# Shaping a nanobody against a cyclic nucleotide-binding domain

The target, a cyclic nucleotide-binding domain-containing protein from Syntrophobacteraceae, possibly just one domain of it: MIHSEELRQSPFLADFTESDIAHLAQIALPTRWRPGEAIFSARSPAKYLYILKSGSILLCFPNGRSFVVREPGQLLGWSSLVSPFHYTATGLCLTESTLFQFPNSELYKLFQMDAGLGQRVMQKIAAIMQERKPYRTREIRA

The starting binder, a nanobody: DVQLVESGGGLVQPGGSLRLSCAASESISRSLYMAWYRQGPGEQRELVAVILRNGITYYADSVKGRFTISRDNAKNMVYLLMSNLRPEDTAVYYCNRDGKPPWGQGTQVTVSS

Predicted structure:
């Protein structure tokens, strides 16, 4: 678990209540990754959601598209909560990076206890899915 | 499984240059990325350079400006051109596809006067 203050700067959570943030902070695990480590791999089972604390993560999509996530508070690995529950990209650490890791099993338990929080989280994921859709659906031409 | 064979290492004086090659047993044109890593004595493997499918590159700060990664998809080859070599560049160098096993045997680079 982590302190609630560490999650407040995330734009993903900007309109969440203090109670929502506190419950999420209780299940979050801090993780550290070295440059060159893959946090998750494309097409692998997605068991974890992540929020970036610091560092730079290159997202590589099988269609050849990529982008770098470097803003603290950005969400990674939304596939852990959406069918078919497989990552759509590989997340490669370009620099030493720290991320908050949320096991999807613990998130499901929390959502069963608080359906309103679950709805808010899923609405945010839907928005991210829509924003990143071009990176998943369009093949880079040689 | 893809097999990766690194070559081109050797003994070189500080300030020298080497060109490492990586031969892949399968097409690399659709890989997410190709990368070079290195592992010094008693150290963990560290990232050196990355080349994406679209040709964009990233480098570790310690080698930026001195090393160049490139790829030849037609020959299934990845290269690392190393210039202005320093003793701290001494390591076994590995190429890799997508950050996943398998790893090759690597090629030894030794920078010593």
């Amino acid at each position: 678990m982590i302190h609630s203050e560490e999650l407040r700067q995330s734009p993903f959570l900007a309109d969440f209540t203090e109670s929502d943030i506190a419950h999420l902070a209780q299940i979050a695990l801090p993780t550290r990754w070295r440059p060159g480590e893959a946090i998750f791999s494309a097409r692998s089972p997605a068991k974890y959601l992540y929020i970036l604390k610091s560092g730079s993560i290159l997202l590589c999509f099988p269609n050849g598209r990529s982008f770098v996530v470097r803003e603290p508070g950005q969400l990674l690995g939304w596939s852990s909560l959406v069918s078919p529950f497989h990552y759509t990209a590989t997340g490669l650490c370009l620099t030493e990076s720290t991320l908050f890791q949320f096991p999807n099993s613990e998130l499901y338990k929390l959502f069963q206890m608080d359906a309103g929080l679950g709805q808010r989280v899923m609405q945010k994921i839907a928005a991210i899915m829509q924003e990143r859709k071009p990176y998943r659906t369009r093949e880079i031409r040689a | 499984d893809v097999q990766l064979v690194e070559s081109g290492g050797g003994l070189v004086q500080p300030g020298g240059s080497l060109r490492l090659s990586c031969a892949a047993s399968e097409s690399i044109s659709r890989s997410l990325y190709m990368a070079w890593y290195r592992q010094g004595p008693g150290e963990q493997r560290e990232l050196v350079a990355v080349i994406l499918r679209n040709g964009i590159t990233y480098y570790a700060d310690s080698v930026k400006g001195r090393f160049t990664i490139s790829r030849d998809n037609a020959k299934n080859m990845v290269y690392l051109l190393m210039s202005n070599l320093r003793p701290e560049d001494t390591a076994v160098y590995y190429c890799n596809r997508d950050g996943k096993p398998p790893w090759g045997q690597g090629t030894q680079v030794t920078v010593s006067s």

The site spans the target's strands and loops from Leu58 to Val68, a stretch including Leu92 and Leu94, and a loop running through Arg34, Pro35 and Gly36. The binder's CDR1 and CDR2 cover the first two regions, while its framework residues Tyr37, Gln44, Arg45 and Leu47 meet the third. Residues are numbered sequentially along each chain, not by an antibody scheme.

Every structure and binding outcome here is a computer prediction rather than a measurement. All mutations are in the binder, and each mutant is compared with the parent, the best design up to that point.

## The loop around target Pro62

Binder Arg53, in CDR2, hydrogen-bonds to the backbone of target Pro62 and rests against Gly64. Can lysine stand in for it, as R53K? Predicted binding is far weaker, and the mutant has no reliable docked position. The positive charge is preserved, and the contacts do not explain so large a drop.

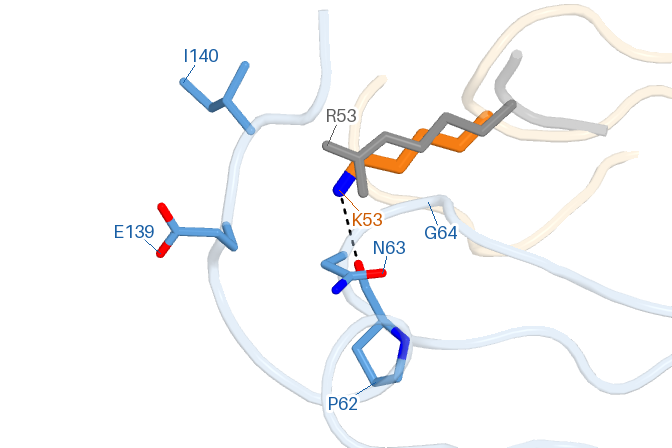
R53K near target Pro62, Asn63 and Gly64, with the old side chain gray, the new one orange and target residues blue. Throughout, dashed lines are the polar contacts of just the one model drawn; the discussion ignores those that don't recur across predictions.

What happens when R53E reverses the charge at that same contact, alongside R30H at a CDR1 position with no steady partner? Predicted affinity falls sharply, and no convincing complex forms. Glutamate cannot donate arginine's hydrogen bond, but the blame cannot be divided between the two mutations.

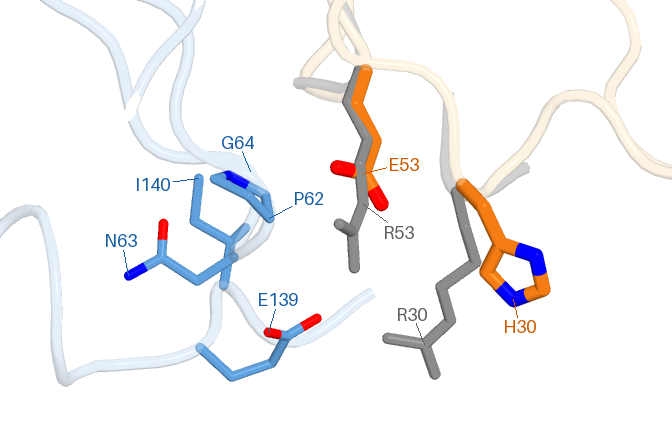
R53E and R30H, laid onto the parent's pose, with target Pro62, Asn63 and Gly64.

Binder Leu32 lies against target Cys60, Phe61 and Pro62, and binder Val50 against target Leu92. How does the pair L32S and V50P fare? The modelled interface deteriorates badly, leaving the placement uncertain. Serine gives up nonpolar surface and proline may distort the binder's strand, so either could be responsible.

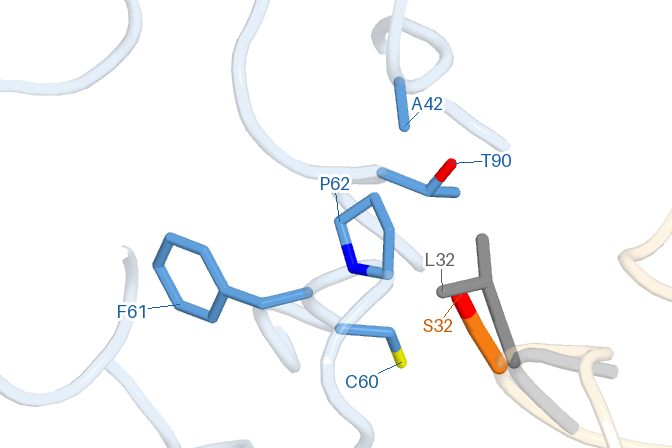
L32S, with the mutant laid onto the parent's pose, beside target Cys60, Phe61 and Pro62.

In CDR2, Leu52 touches target Leu58, while Asn54 only grazes target Gly64 and Ser66. What do two aromatic rings, L52Y and N54W, do here? Predicted binding becomes much weaker, with no dependable binding mode. Crowding is plausible, though neither ring is tested alone.

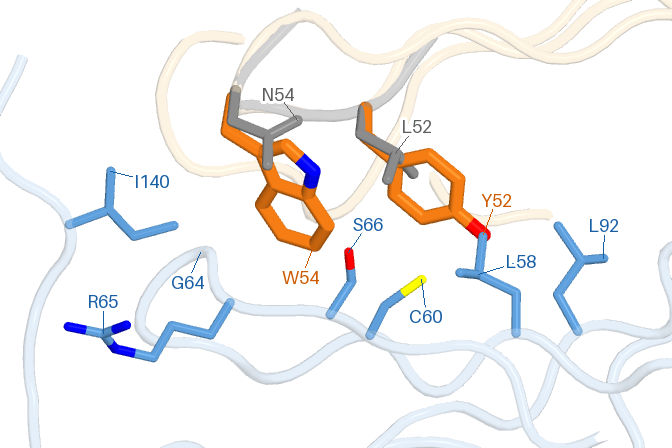
L52Y and N54W, laid onto the parent's pose, near target Leu58, Cys60, Gly64 and Ser66.

And if N54G simply removes the asparagine side chain that grazes target Gly64 and Ser66? Predicted affinity increases, and this mutant becomes the parent. Gly54 only brushes target Gly64 and Ile140, so new packing does not account for the gain. Asparagine may just be an awkward fit in this turn.

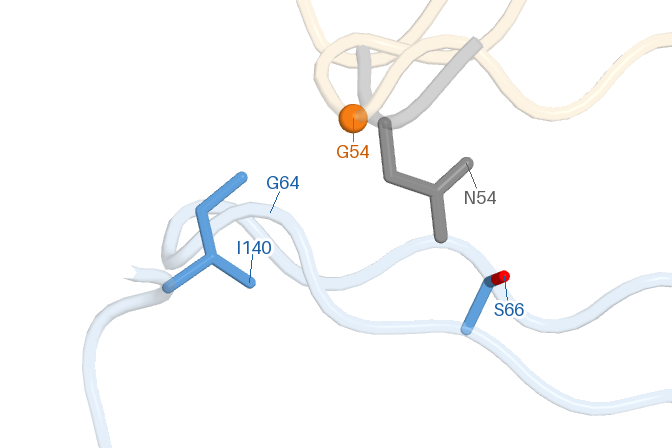
N54G with target Gly64, Ser66 and Ile140.

Does it matter if L32I moves the branch point of the leucine that meets target Cys60, Phe61 and Pro62? The modelled interface improves, and Ile32 is carried forward. It keeps Cys60 and Pro62 but lets go of Phe61. Its shape may suit this nonpolar patch better, or its branching near the backbone may steady CDR1.

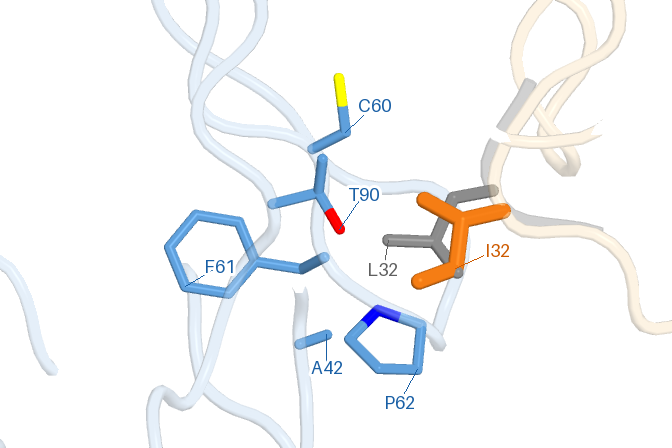
L32I with target Cys60, Phe61 and Pro62.

## The face around target Cys60, Leu92 and Leu94

Binder Tyr33 covers target Cys60 and Leu92, and binder Gly54 sits just within reach of target Gly64. What comes of combining Y33R with G54S? Predicted affinity decreases steeply, and the binder finds no settled position. A charge in place of a ring on this nonpolar surface is a likely cost, although serine may contribute.

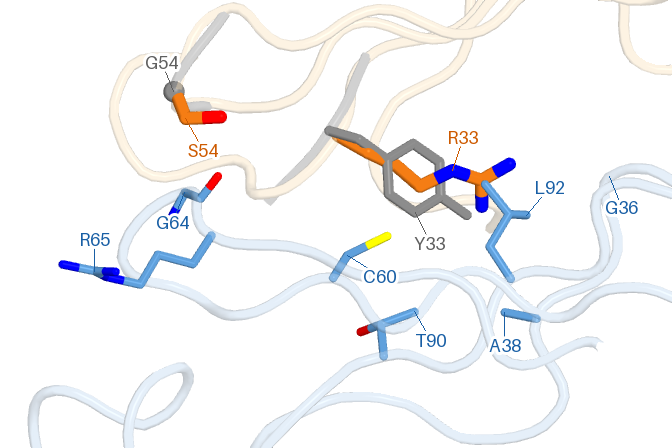
Y33R and G54S, laid onto the parent's pose, with target Cys60, Gly64 and Leu92.

Arg53 still bonds to the backbone of target Pro62 and leans on Gly64. How does R53K behave in a parent that now carries Ile32 and Gly54? Predicted binding is about the same, and the parent stays. Lysine makes both of arginine's contacts, while binder Leu47 slips off target Pro35. The earlier collapse thus seems to reflect the starting design more than any need for arginine.

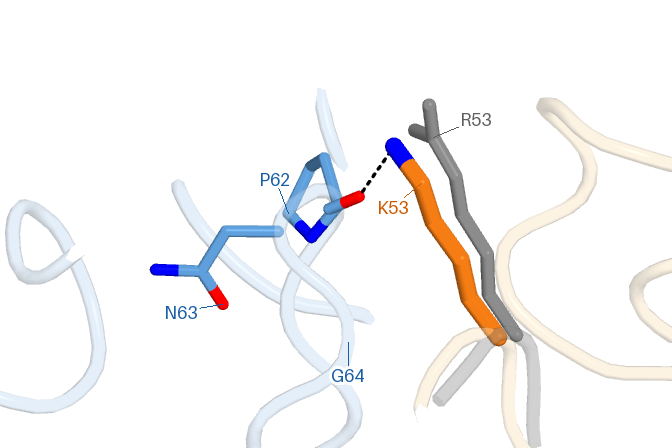
R53K with target Pro62, Asn63 and Gly64.

Suppose Y33R again replaces the ring over target Cys60 and Leu92, and R53N shortens the side chain reaching target Pro62. What follows? Predicted binding is far weaker, without a trustworthy docked structure. Arg33 is common to two such results, which casts suspicion on it without isolating it.

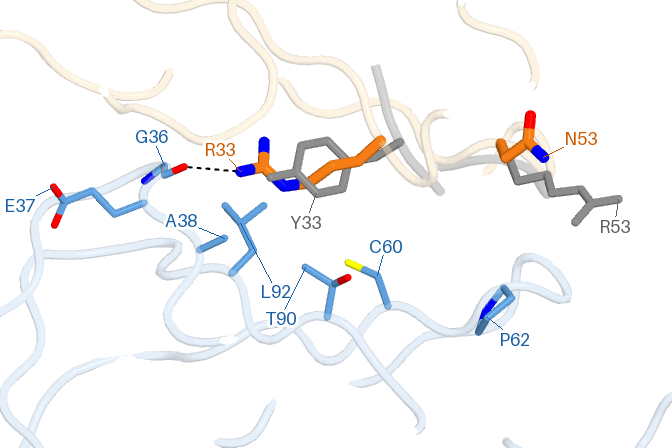
Y33R and R53N with target Cys60, Pro62 and Leu92.

Y33F takes the hydroxyl off that same ring, and I56T makes a CDR2 residue that skims target Ser66 smaller and more polar. How does this pair compare? Predicted affinity rises, and both mutations pass into the parent. Phe33 still covers target Cys60 and Leu92, Thr56 still skims Ser66, and binder Leu47 now reaches target Leu94. A plain ring may suit the nonpolar surface, or threonine an exposed spot, but the credit is shared.

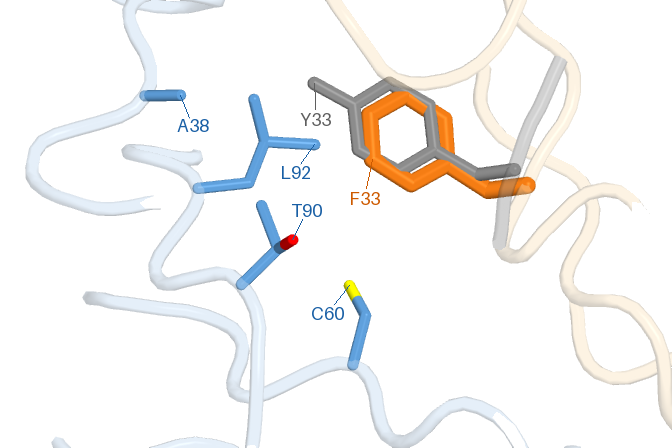
Y33F with target Cys60, Thr90 and Leu92.

Binder Tyr58 lies across target Leu58, Val68 and Leu94 and hydrogen-bonds to target Ser66. What if Y58H is paired with R53K, at the contact with target Pro62 and Gly64? Predicted affinity hardly moves, and neither mutation is kept. Lys53 preserves its contacts. His58 holds target Leu58 and Leu94 but loses Val68 and the Ser66 bond, and binder Arg45 loses its backbone hydrogen bond to target Arg34. Apparently a smaller ring can suffice, and those bonds are dispensable here.

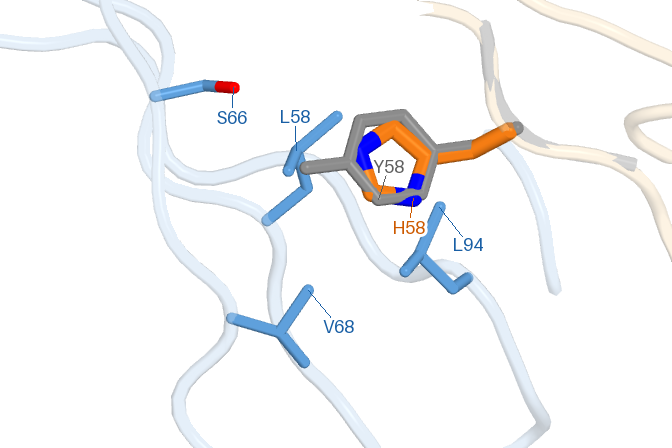
Y58H with target Leu58, Ser66, Val68 and Leu94.

## CDR2 along target Leu58 to Val68

In the current parent, binder Leu52 nestles against target Cys60 and Ser66. What does phenylalanine offer, in L52F? The modelled interface deteriorates severely, and the binder's position becomes uncertain. A rigid ring probably does not fit this space, which could also explain the mutant containing Tyr52.

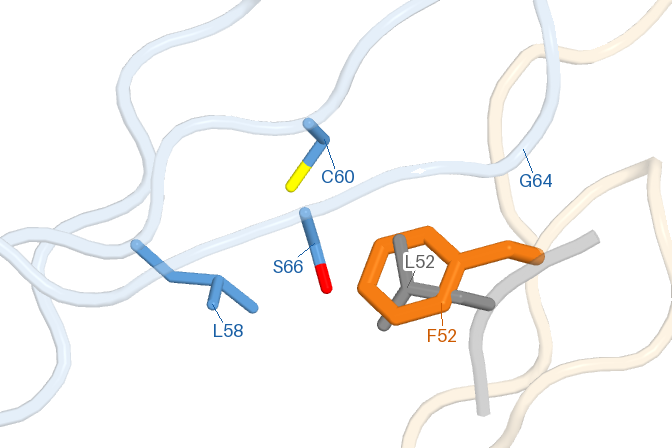
L52F with target Leu58, Cys60, Gly64 and Ser66.

How about L52M, which puts an unbranched chain against target Cys60 and Ser66? Predicted binding is stronger, making this the new parent. Met52 keeps both partners and adds target Gly64. Binder Tyr58 also settles against target Ser66, while binder Val50 leaves target Leu92. Methionine's flexibility likely lets it follow the surface.

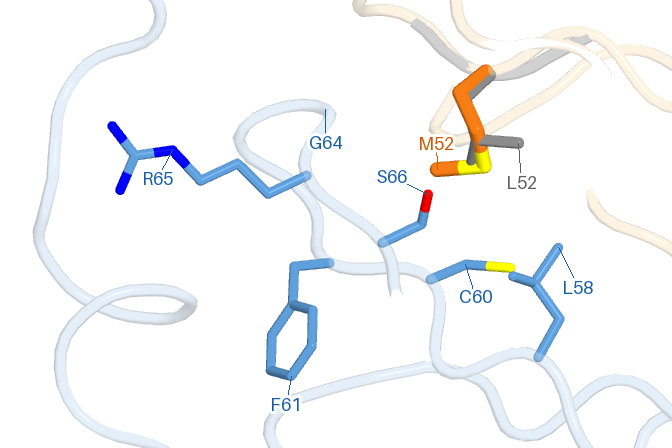
L52M with target Cys60, Gly64 and Ser66.

Would isoleucine, through M52I, serve in methionine's place against target Cys60, Gly64 and Ser66? Predicted affinity drops a long way. Yet Ile52 touches the same residues, and binder Val50 regains target Leu92, so the contacts do not explain the loss. Branching next to the backbone, which both leucine and methionine lack, may strain the fit.

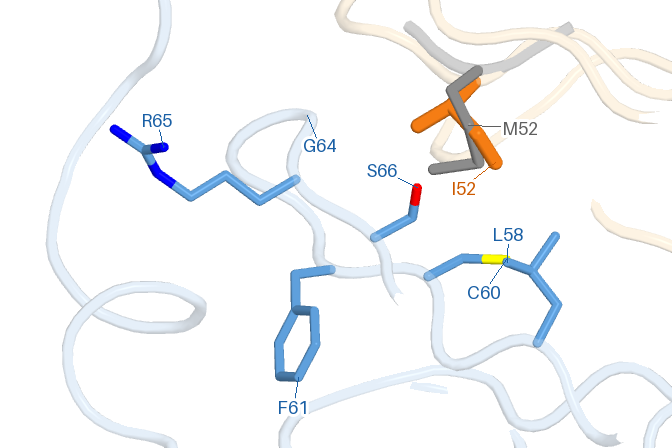
M52I with target Cys60, Gly64 and Ser66.

With Met52 next door, does R53K alter the value of arginine's hold on target Pro62 and Gly64? Predicted binding is essentially unchanged, so Arg53 remains. Lysine again supplies the hydrogen bond and the packing, suggesting that either long, basic side chain can do this job.

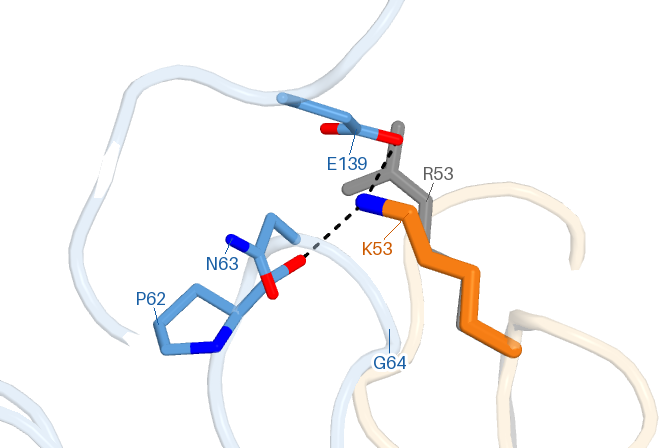
R53K with target Pro62, Asn63, Gly64 and Glu139.

F33Y restores the hydroxyl on the ring over target Cys60 and Leu92, while Y58I replaces the tyrosine spanning target Leu58, Ser66, Val68 and Leu94. Where does that leave the design? Predicted binding is much weaker. Tyr33 keeps the ring's contacts, but Ile58 reaches only target Leu58. Binder Val50 picks up target Leu92, while binder Arg45 loses its bond to target Arg34 and binder Leu47 parts from target Leu94. The lost coverage at position 58 is the likelier cause, though the reversal at 33 may add to it.

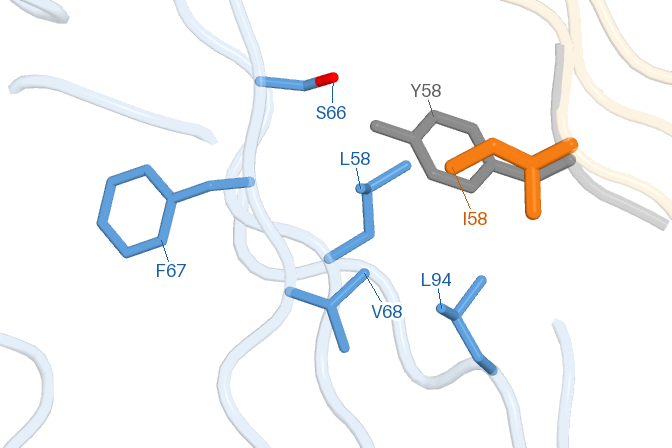
Y58I with target Leu58, Ser66, Val68 and Leu94.

What if R53G removes the whole side chain that engages target Pro62 and Gly64? Predicted affinity holds about level, and the parent is retained. Gly53 scarcely meets target Gly64, and binder Met52 loses its contact there, but binder Gly54 forms a backbone-to-backbone hydrogen bond with it. That bond may offset the losses.

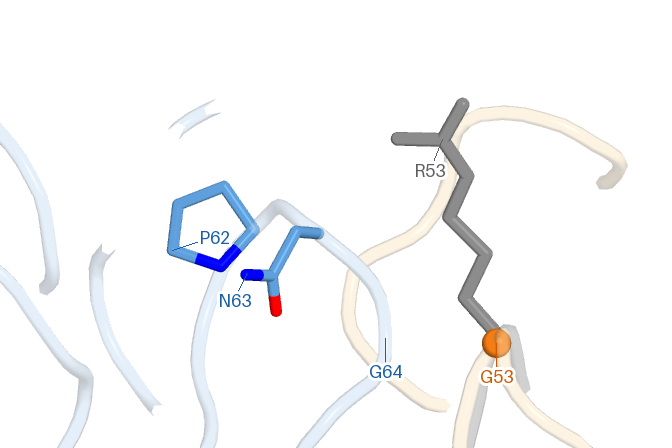
R53G with target Pro62, Asn63 and Gly64.

Binder Gly54 lightly touches target Gly64 and Ile140. What does the added bulk of G54L bring? The modelled interface neither improves nor deteriorates appreciably, and glycine stays. Leu54 rests on target Gly64 and binder Arg53 gains target Asn63, but binder Met52 comes off Gly64. The contacts seem to trade evenly, and the earlier gain evidently does not depend on this residue being tiny.

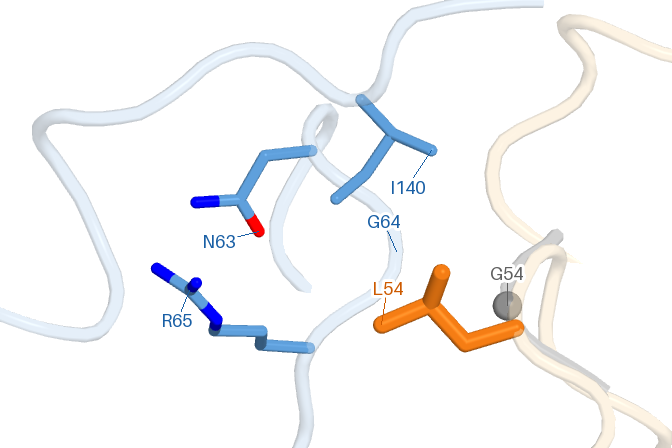
G54L with target Asn63, Gly64, Arg65 and Ile140.

## The whole interface

The best design carries L32I, Y33F, L52M, N54G and I56T. Its predicted binding is far stronger than that of the starting nanobody, and its interface is modelled with confidence.

Its sequence: DVQLVESGGGLVQPGGSLRLSCAASESISRSIFMAWYRQGPGEQRELVAVIMRGGTTYYADSVKGRFTISRDNAKNMVYLLMSNLRPEDTAVYYCNRDGKPPWGQGTQVTVSS

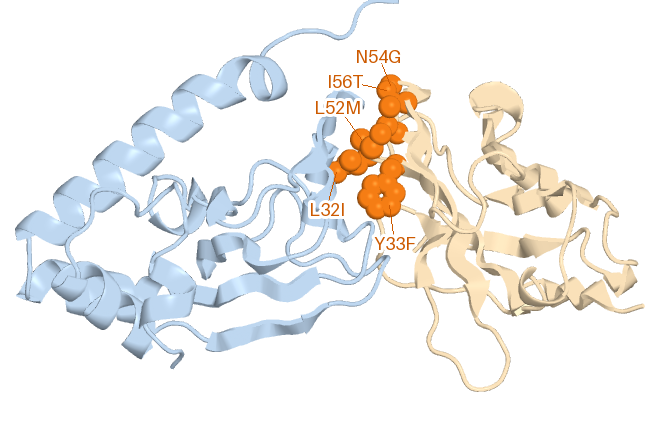
The final complex, with the target pale blue, the binder pale orange and the side chains that differ from the start as orange spheres.

The predictions favor close, nonpolar packing around target Cys60. At binder position 32 they prefer isoleucine to leucine, against target Cys60 and Pro62. At 33 they favor an aromatic ring over target Cys60 and Leu92, with phenylalanine arriving together with Thr56. At 52 they favor flexible methionine along target Cys60, Gly64 and Ser66, with leucine next best. Binder position 58 appears to need a ring that bridges target Leu58 and Leu94, either tyrosine or, as tested alongside Lys53, histidine.

The turn facing target Gly64 is more forgiving. Once the neighbouring residues have improved, arginine, lysine and glycine are predicted to do about equally well at 53, as are glycine and leucine at 54. The binder's Tyr37, Gln44, Arg45 and Leu47 hold the target loop from Arg34 to Gly36, but they are never mutated, so their preferences are unknown.

The clearest things to avoid are phenylalanine and isoleucine at 52, each of which sharply lowers predicted affinity on its own. Arginine at 33, isoleucine at 58, serine at 32 and proline at 50 also deserve caution, though each is seen only alongside another mutation. Throughout, the predictions seem to reward a side chain's fit more than the number of residues it touches.